# An antibody Fv against a fibronectin type-III domain of neuronal cell adhesion molecule

The binder covers a face of β-strands and adjoining loops on a fibronectin type-III domain of human neuronal cell adhesion molecule. All structures and binding effects described here are computed, not measured.

Target: QAVNPRISNLTAAAAETYANISWEYEGPEHVNFYVEYGVAGSKEEWRKEIVNGSRSFFGLKGLMPGTAYKVRVGAVGDSGFVSSEDVFETGPA

Starting Fv: VH: EVQLVESGGGVVQPGGSLRLSCVASGFTFSDHYMNWVRQAPGKGLEWVAFVQRGDRKKYYAESVRGRFTISRDDSKNTVFLQMDSLRPEDTAIYYCAKAPSPKEKLVSPFGMDHWGQGTLVTVSS VL: QSALTQPASVSGSPGQSITISCTGTSSFKDLGNFVSWYRQHPGEAPKAIIFDVSNRASGISNRFSGSKFGNTASLTISGLQAEDEADYYCAALDDDTRWLFGGGTKVTVL

Binder residues are marked HC (heavy chain) or LC (light chain), and unmarked residues are the target's. Numbering is sequential along each chain.

Initially, CDR-H1 and H2 meet the acidic Glu24 and Glu26, while H3 lies over Asn9, Thr11, Ser22 and Phe57. L1 and L2 gather around Tyr18 and Asn20, with L1 also reaching Phe57, Phe58 and Lys61. L3 meets Ser54, Arg55 and Phe57. Each candidate is compared with its parent, the best design so far, and its mutations are dropped unless stated otherwise.

## HC Tyr33Ile and LC Asp95Glu

Isoleucine in place of HC Tyr33, with glutamate in place of LC Asp95, is predicted to weaken binding. The tyrosine packs against Glu24 and hydrogen-bonds to it, while isoleucine makes no lasting contact. LC Glu95 preserves the Arg55 salt bridge, so the missing tyrosine is the likelier cause.

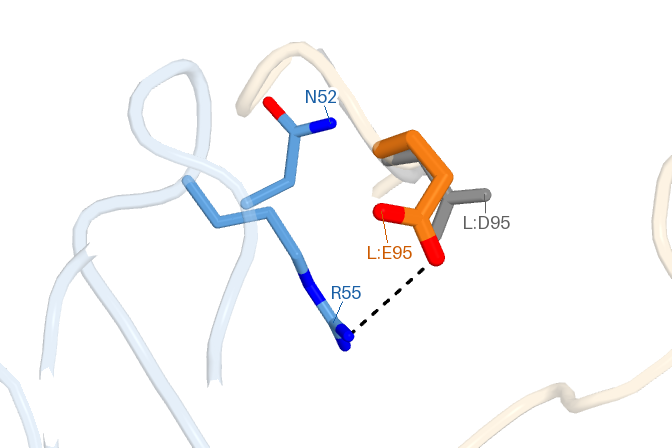
LC Asp95Glu near target Asn52 and Arg55, with the old side chain gray, the new one orange and target residues blue. In every panel, a dashed line is a polar contact in that particular model; the text goes by what most predictions agree on, which may be fewer bonds.

## HC Ser108Gly and HC Phe110Tyr

With glycine in place of HC Ser108 and tyrosine in place of HC Phe110, the modelled interaction gets much weaker, and no reliable pose emerges. In the parent, the serine grazes Ala13 and the phenylalanine rests on Ser22 and Phe57. An added hydroxyl may be awkward there, or glycine may loosen H3.

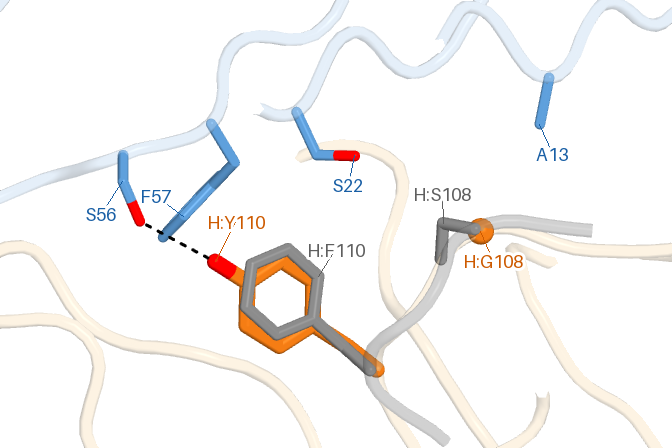
HC Ser108Gly and Phe110Tyr near target Ala13, Ser22 and Phe57.

## LC Asp52Ser and LC Ser54Thr

Serine in place of LC Asp52 and threonine in place of LC Ser54 are expected to hurt. The original L2 pair hydrogen-bonds to Tyr18, and the aspartate also to Asn20, but the replacements only brush the surface. LC Asn33 gains contact with Asn20, apparently too little to compensate.

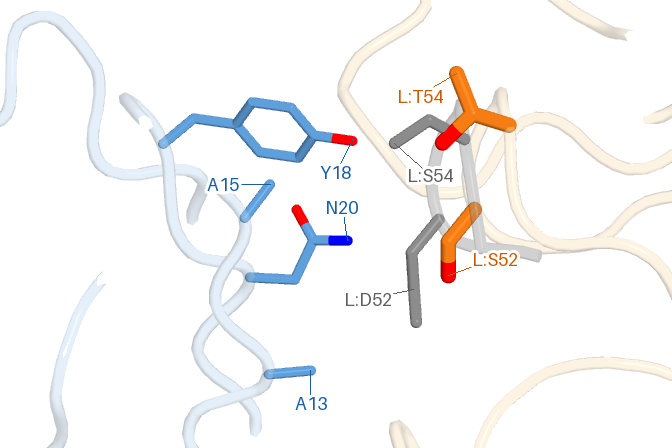
LC Asp52Ser and Ser54Thr near target Tyr18 and Asn20.

## HC Gln52Lys and HC Pro102Val

Lysine in place of HC Gln52, with valine in place of HC Pro102, is predicted to strengthen binding. The glutamine hardly engages the target, whereas the longer lysine hydrogen-bonds to Ser56. Valine keeps proline's packing on Asn9 and adds Glu24. HC Lys57 and HC Lys105 also gain hydrogen bonds to the target backbone, although LC Asp30 loses its Lys61 salt bridge. Either mutation could be responsible, and both pass into the new parent.

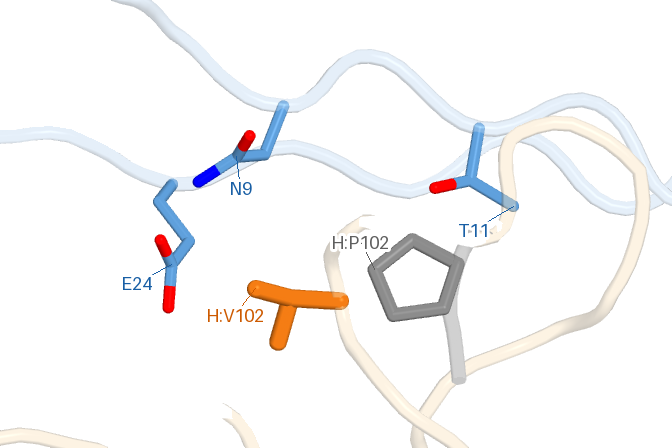
HC Pro102Val near target Asn9, Thr11 and Glu24.

## HC Lys105Arg and LC Thr97Ile

The candidate with arginine in place of HC Lys105 and isoleucine in place of LC Thr97 is expected to be a far weaker binder. Its placement is uncertain. Isoleucine lacks the hydroxyl with which threonine bonds to the Ser54 backbone. The lysine bonds to Ala12 through its main chain, which arginine could do in principle.

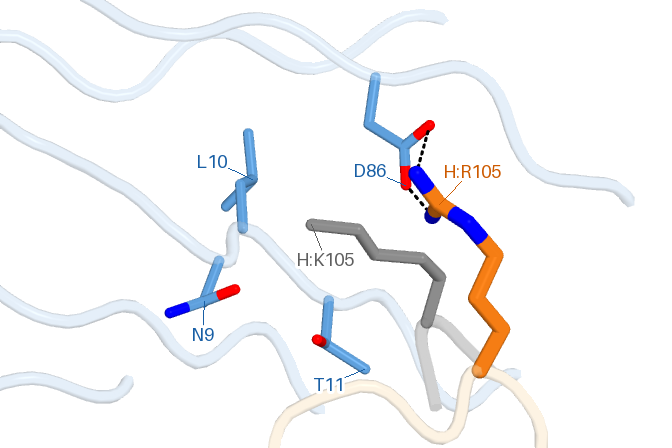
HC Lys105Arg near target Asn9, Leu10, Thr11 and Asp86.

## LC Phe34Leu and LC Leu93Phe

Leucine in place of LC Phe34 and phenylalanine in place of LC Leu93 are predicted to weaken binding sharply. LC Phe34 spans Asn20, Phe57 and Phe58, and leucine no longer reaches Phe58. LC Phe93 simply retains the Phe57 contact, suggesting that a ring in L3 cannot substitute for the one in L1.

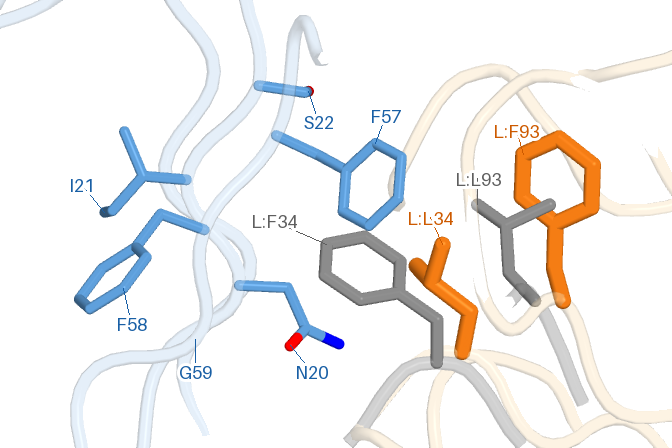
LC Phe34Leu and Leu93Phe near target Asn20, Phe57 and Phe58.

## LC Phe34Asn and LC Asp94Lys

Asparagine in place of LC Phe34, with lysine in place of LC Asp94, is expected to hurt badly. The model finds no convincing pose. A small amide is probably poor cover for Phe57 and Phe58, and the charge reversal may add to the cost, though the aspartate only skims Phe57.

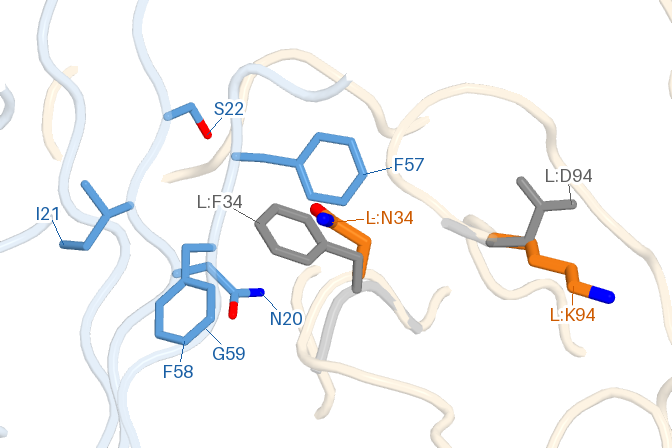
LC Phe34Asn and Asp94Lys, overlaid on the parent's pose, near target Asn20, Phe57 and Phe58.

## HC Phe110Leu and LC Asn33Lys

Given leucine in place of HC Phe110 and lysine in place of LC Asn33, the modelled interaction gets far weaker, with no dependable pose. This removes a ring from Phe57 and puts a long, charged side chain where asparagine packs on Tyr18. Either could disturb the fit.

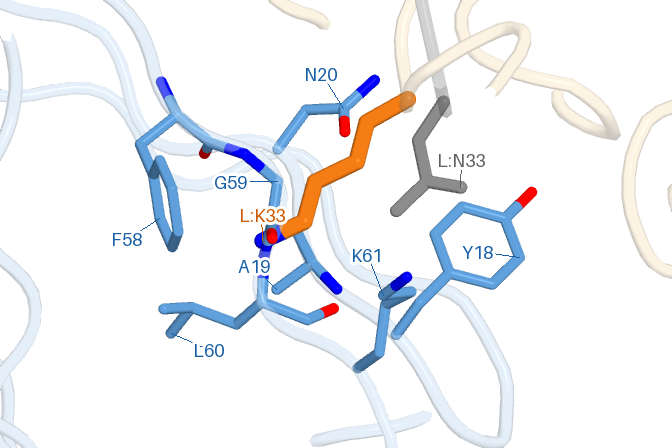
LC Asn33Lys, overlaid on the parent's pose, near target Tyr18, Asn20 and Lys61.

## HC Lys105Arg and LC Val53Asn

Arginine in place of HC Lys105, now with asparagine in place of LC Val53, is predicted to weaken binding greatly. The pose is again unresolved. Valine gives Tyr18 a nonpolar neighbour that asparagine would imitate poorly. Arginine is also suspect, but is never tested alone.

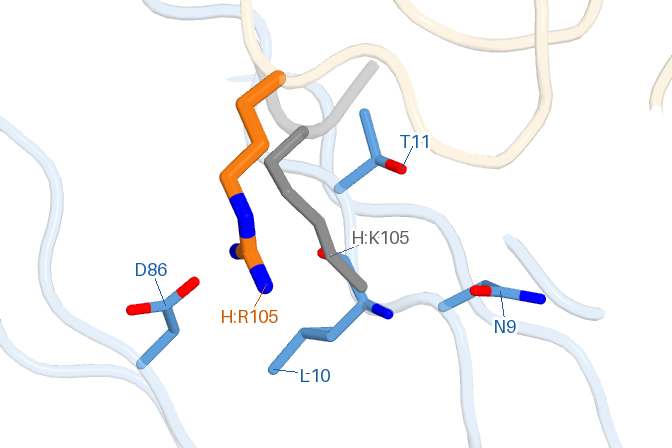
HC Lys105Arg, overlaid on the parent's pose, near target Leu10 and Asp86.

## HC Phe110Glu and LC Asp52Lys

Glutamate in place of HC Phe110 and lysine in place of LC Asp52 give what is expected to be a much weaker binder. No trustworthy complex results. Glutamate would bring a charge against Phe57, while lysine cannot accept a side-chain hydrogen bond from Asn20 as aspartate can.

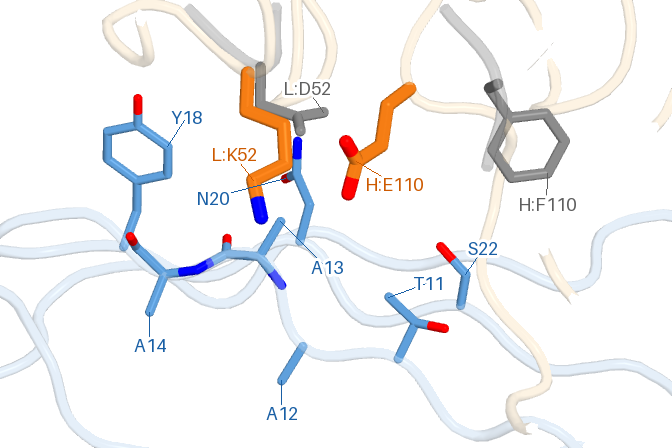
HC Phe110Glu and LC Asp52Lys, overlaid on the parent's pose, near target Tyr18, Asn20 and Ser22.

## LC Asp52Phe and LC Asp95Glu

With phenylalanine in place of LC Asp52 and glutamate in place of LC Asp95, the modelled interaction gets much weaker. The binding geometry is left in doubt. Since glutamate kept the Arg55 salt bridge earlier, suspicion falls on the bulky ring, which cannot reproduce aspartate's hydrogen bond to Asn20.

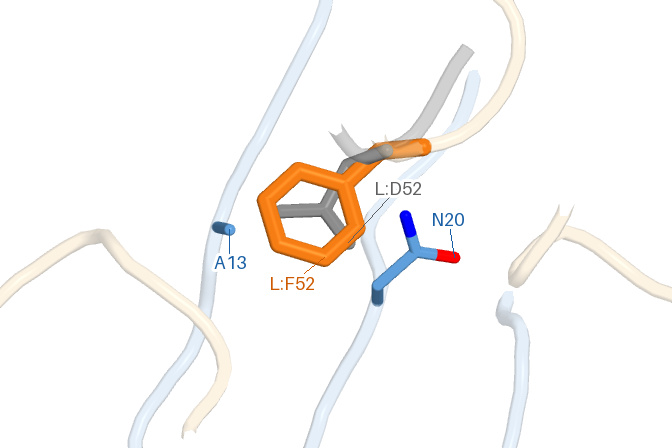
LC Asp52Phe near target Ala13 and Asn20.

## HC Val107Gln and LC Thr97Ile

Glutamine in place of HC Val107, with isoleucine in place of LC Thr97, is expected to hurt considerably. Like valine, glutamine only grazes Thr11 and Ala13. Isoleucine still packs on Phe57 but loses the hydrogen bond to the Ser54 backbone, suggesting that the hydroxyl matters. LC Phe34 also slips off Phe58.

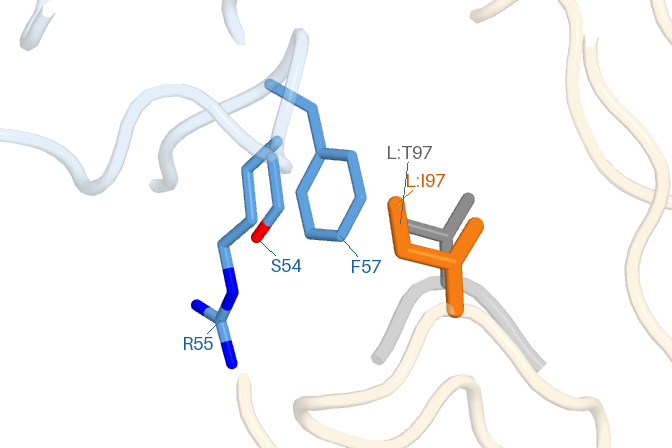
LC Thr97Ile near target Ser54, Arg55 and Phe57.

## LC Asn33Arg and LC Phe34Leu

Arginine in place of LC Asn33 and leucine in place of LC Phe34 are predicted to weaken binding markedly. Arginine keeps the main-chain bond to Asn20 but leaves Tyr18, and leucine loses both Phe57 and Phe58. The disturbance seems to spread to L2, where LC Asp52 loses its hydrogen bonds.

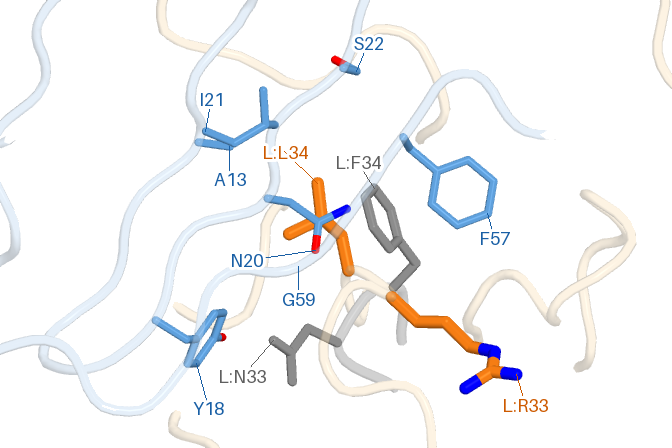
LC Asn33Arg and Phe34Leu near target Tyr18, Asn20 and Phe57.

## HC Pro109Glu and LC Asn33Asp

The candidate with glutamate in place of HC Pro109 and aspartate in place of LC Asn33 is expected to be a far weaker binder. It cannot be placed reliably. Proline packs on Ser22 and probably stiffens H3, while aspartate keeps asparagine's shape but adds charge beside Tyr18. The effects cannot be separated.

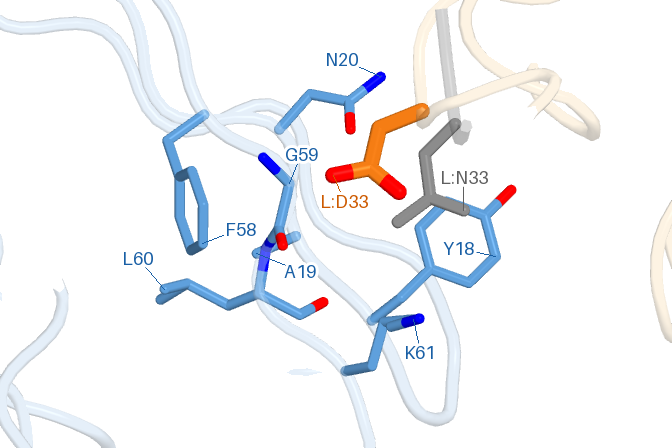
LC Asn33Asp, overlaid on the parent's pose, near target Tyr18, Asn20 and Lys61.

## HC Lys57Asn and HC Leu106Arg

Asparagine in place of HC Lys57, with arginine in place of HC Leu106, is expected to hurt a great deal. The shorter asparagine loses lysine's hydrogen bond to the Tyr25 backbone. Leucine lightly touches Thr11, Ala12 and Ala13, and arginine only Ala13. These modest changes do not fully explain so large an effect.

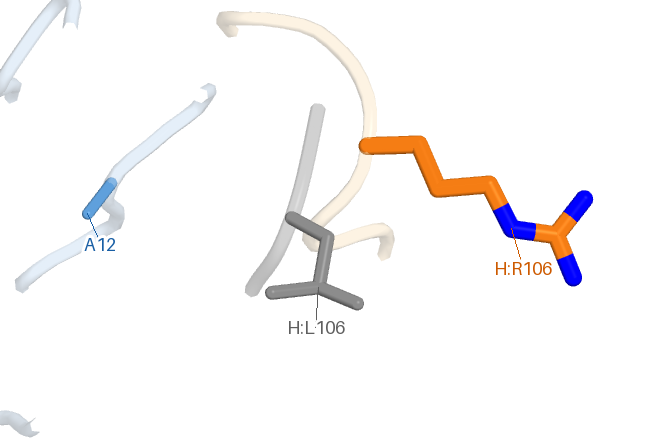
HC Leu106Arg near target Ala12.

## HC Leu106Asn and HC Gly111Asn

With asparagine in place of both HC Leu106 and HC Gly111, the modelled interaction gets stronger. HC Asn106 skims the same residues as leucine, and HC position 111 still makes no lasting contact. The LC Asp30 salt bridge to Lys61 returns. HC Lys105 loses its Ala12 bond, and in this design engages Asp86 and the Leu10 backbone. Direct contacts do not explain the gain, which may reflect the shape of H3. This candidate becomes the parent.

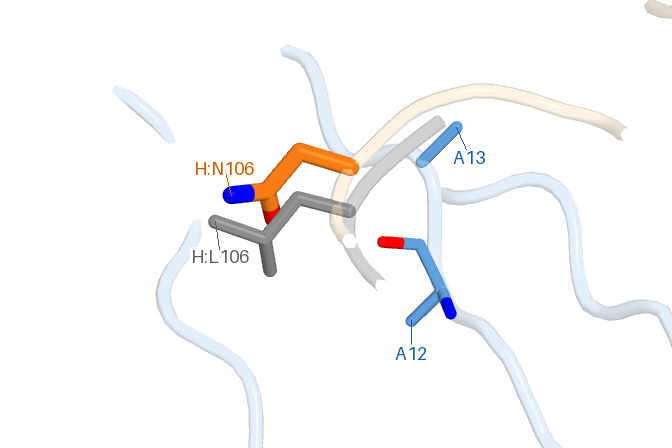
HC Leu106Asn near target Ala12 and Ala13.

## HC Arg56Pro and HC Val102Leu

Proline in place of HC Arg56 and leucine in place of HC Val102 are predicted to weaken binding. Proline gives up the Glu26 salt bridge, and leucine keeps Glu24 but loses Asn9. HC Lys105 also parts from Asp86, so poorer charge pairing is a plausible cause.

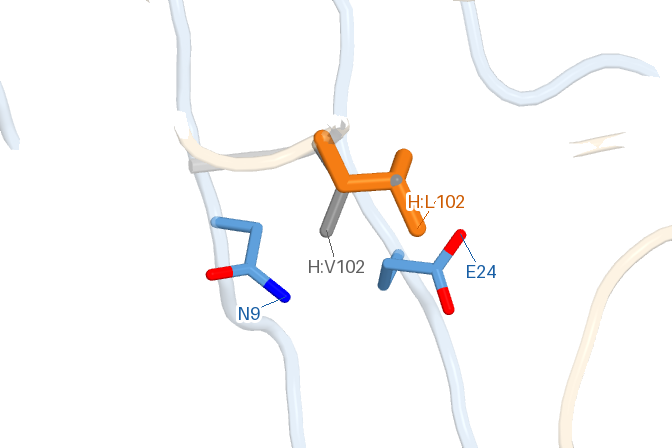
HC Val102Leu near target Asn9 and Glu24.

## HC Tyr59Phe and LC Phe34Ile

Phenylalanine in place of HC Tyr59, with isoleucine in place of LC Phe34, is expected to hurt. The tyrosine's faint contact with Ser54 disappears, and isoleucine, like leucine, misses Phe58. LC Asn33 and LC Asp52 lose their hydrogen bonds to Asn20, which new bonds nearby apparently do not offset.

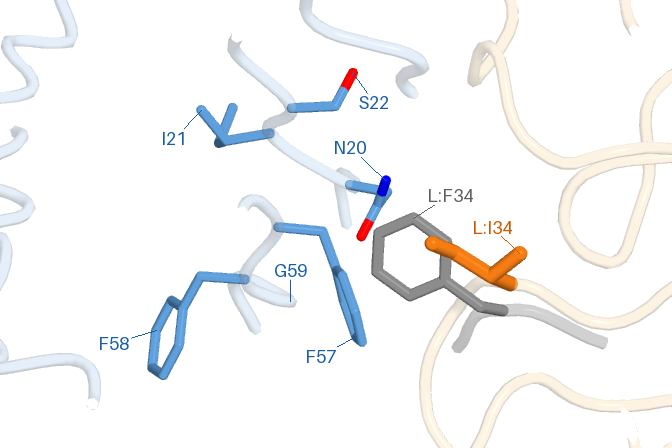
LC Phe34Ile near target Asn20, Phe57 and Phe58.

## The resulting design

The best design carries HC Lys52, HC Val102, HC Asn106 and HC Asn111, with the light chain unchanged. Its interface is modelled with confidence, and it is expected to be a much stronger binder than the starting Fv.

Final Fv: VH: EVQLVESGGGVVQPGGSLRLSCVASGFTFSDHYMNWVRQAPGKGLEWVAFVKRGDRKKYYAESVRGRFTISRDDSKNTVFLQMDSLRPEDTAIYYCAKAPSVKEKNVSPFNMDHWGQGTLVTVSS VL: QSALTQPASVSGSPGQSITISCTGTSSFKDLGNFVSWYRQHPGEAPKAIIFDVSNRASGISNRFSGSKFGNTASLTISGLQAEDEADYYCAALDDDTRWLFGGGTKVTVL

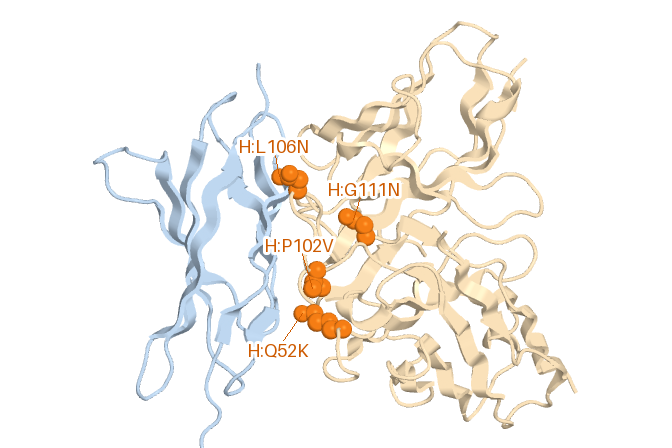
The final complex, with the target pale blue, the binder pale orange and side chains that differ from the start as orange spheres.

## What this target wants

Because mutations came in pairs, preferences at single positions are inferences. Over Phe57 and Phe58, the predictions favor phenylalanine at LC 34 and HC 110, supported by LC Leu93 and by LC Thr97, which also bonds to the Ser54 backbone. Around Tyr18 and Asn20, they favor compact residues: polar LC Asn33, LC Asp52 and LC Ser54, alongside nonpolar LC Val53.

The charged rim is best met with opposite charges: HC Arg53 for Glu24, HC Arg56 for Glu26, HC Lys105 for Asp86, LC Asp95 for Arg55 and LC Asp30 for Lys61. HC Tyr33 and HC Lys52 add hydrogen bonds to Glu24 and Ser56, while HC Val102 and HC Pro109 provide close packing.

The predictions argue against replacing the central phenylalanines, putting charge at LC 33, swapping out LC Asp52 or losing the LC Thr97 hydroxyl. The predicted gains come instead from loosely engaged positions in H2 and H3, with the central contacts largely preserved.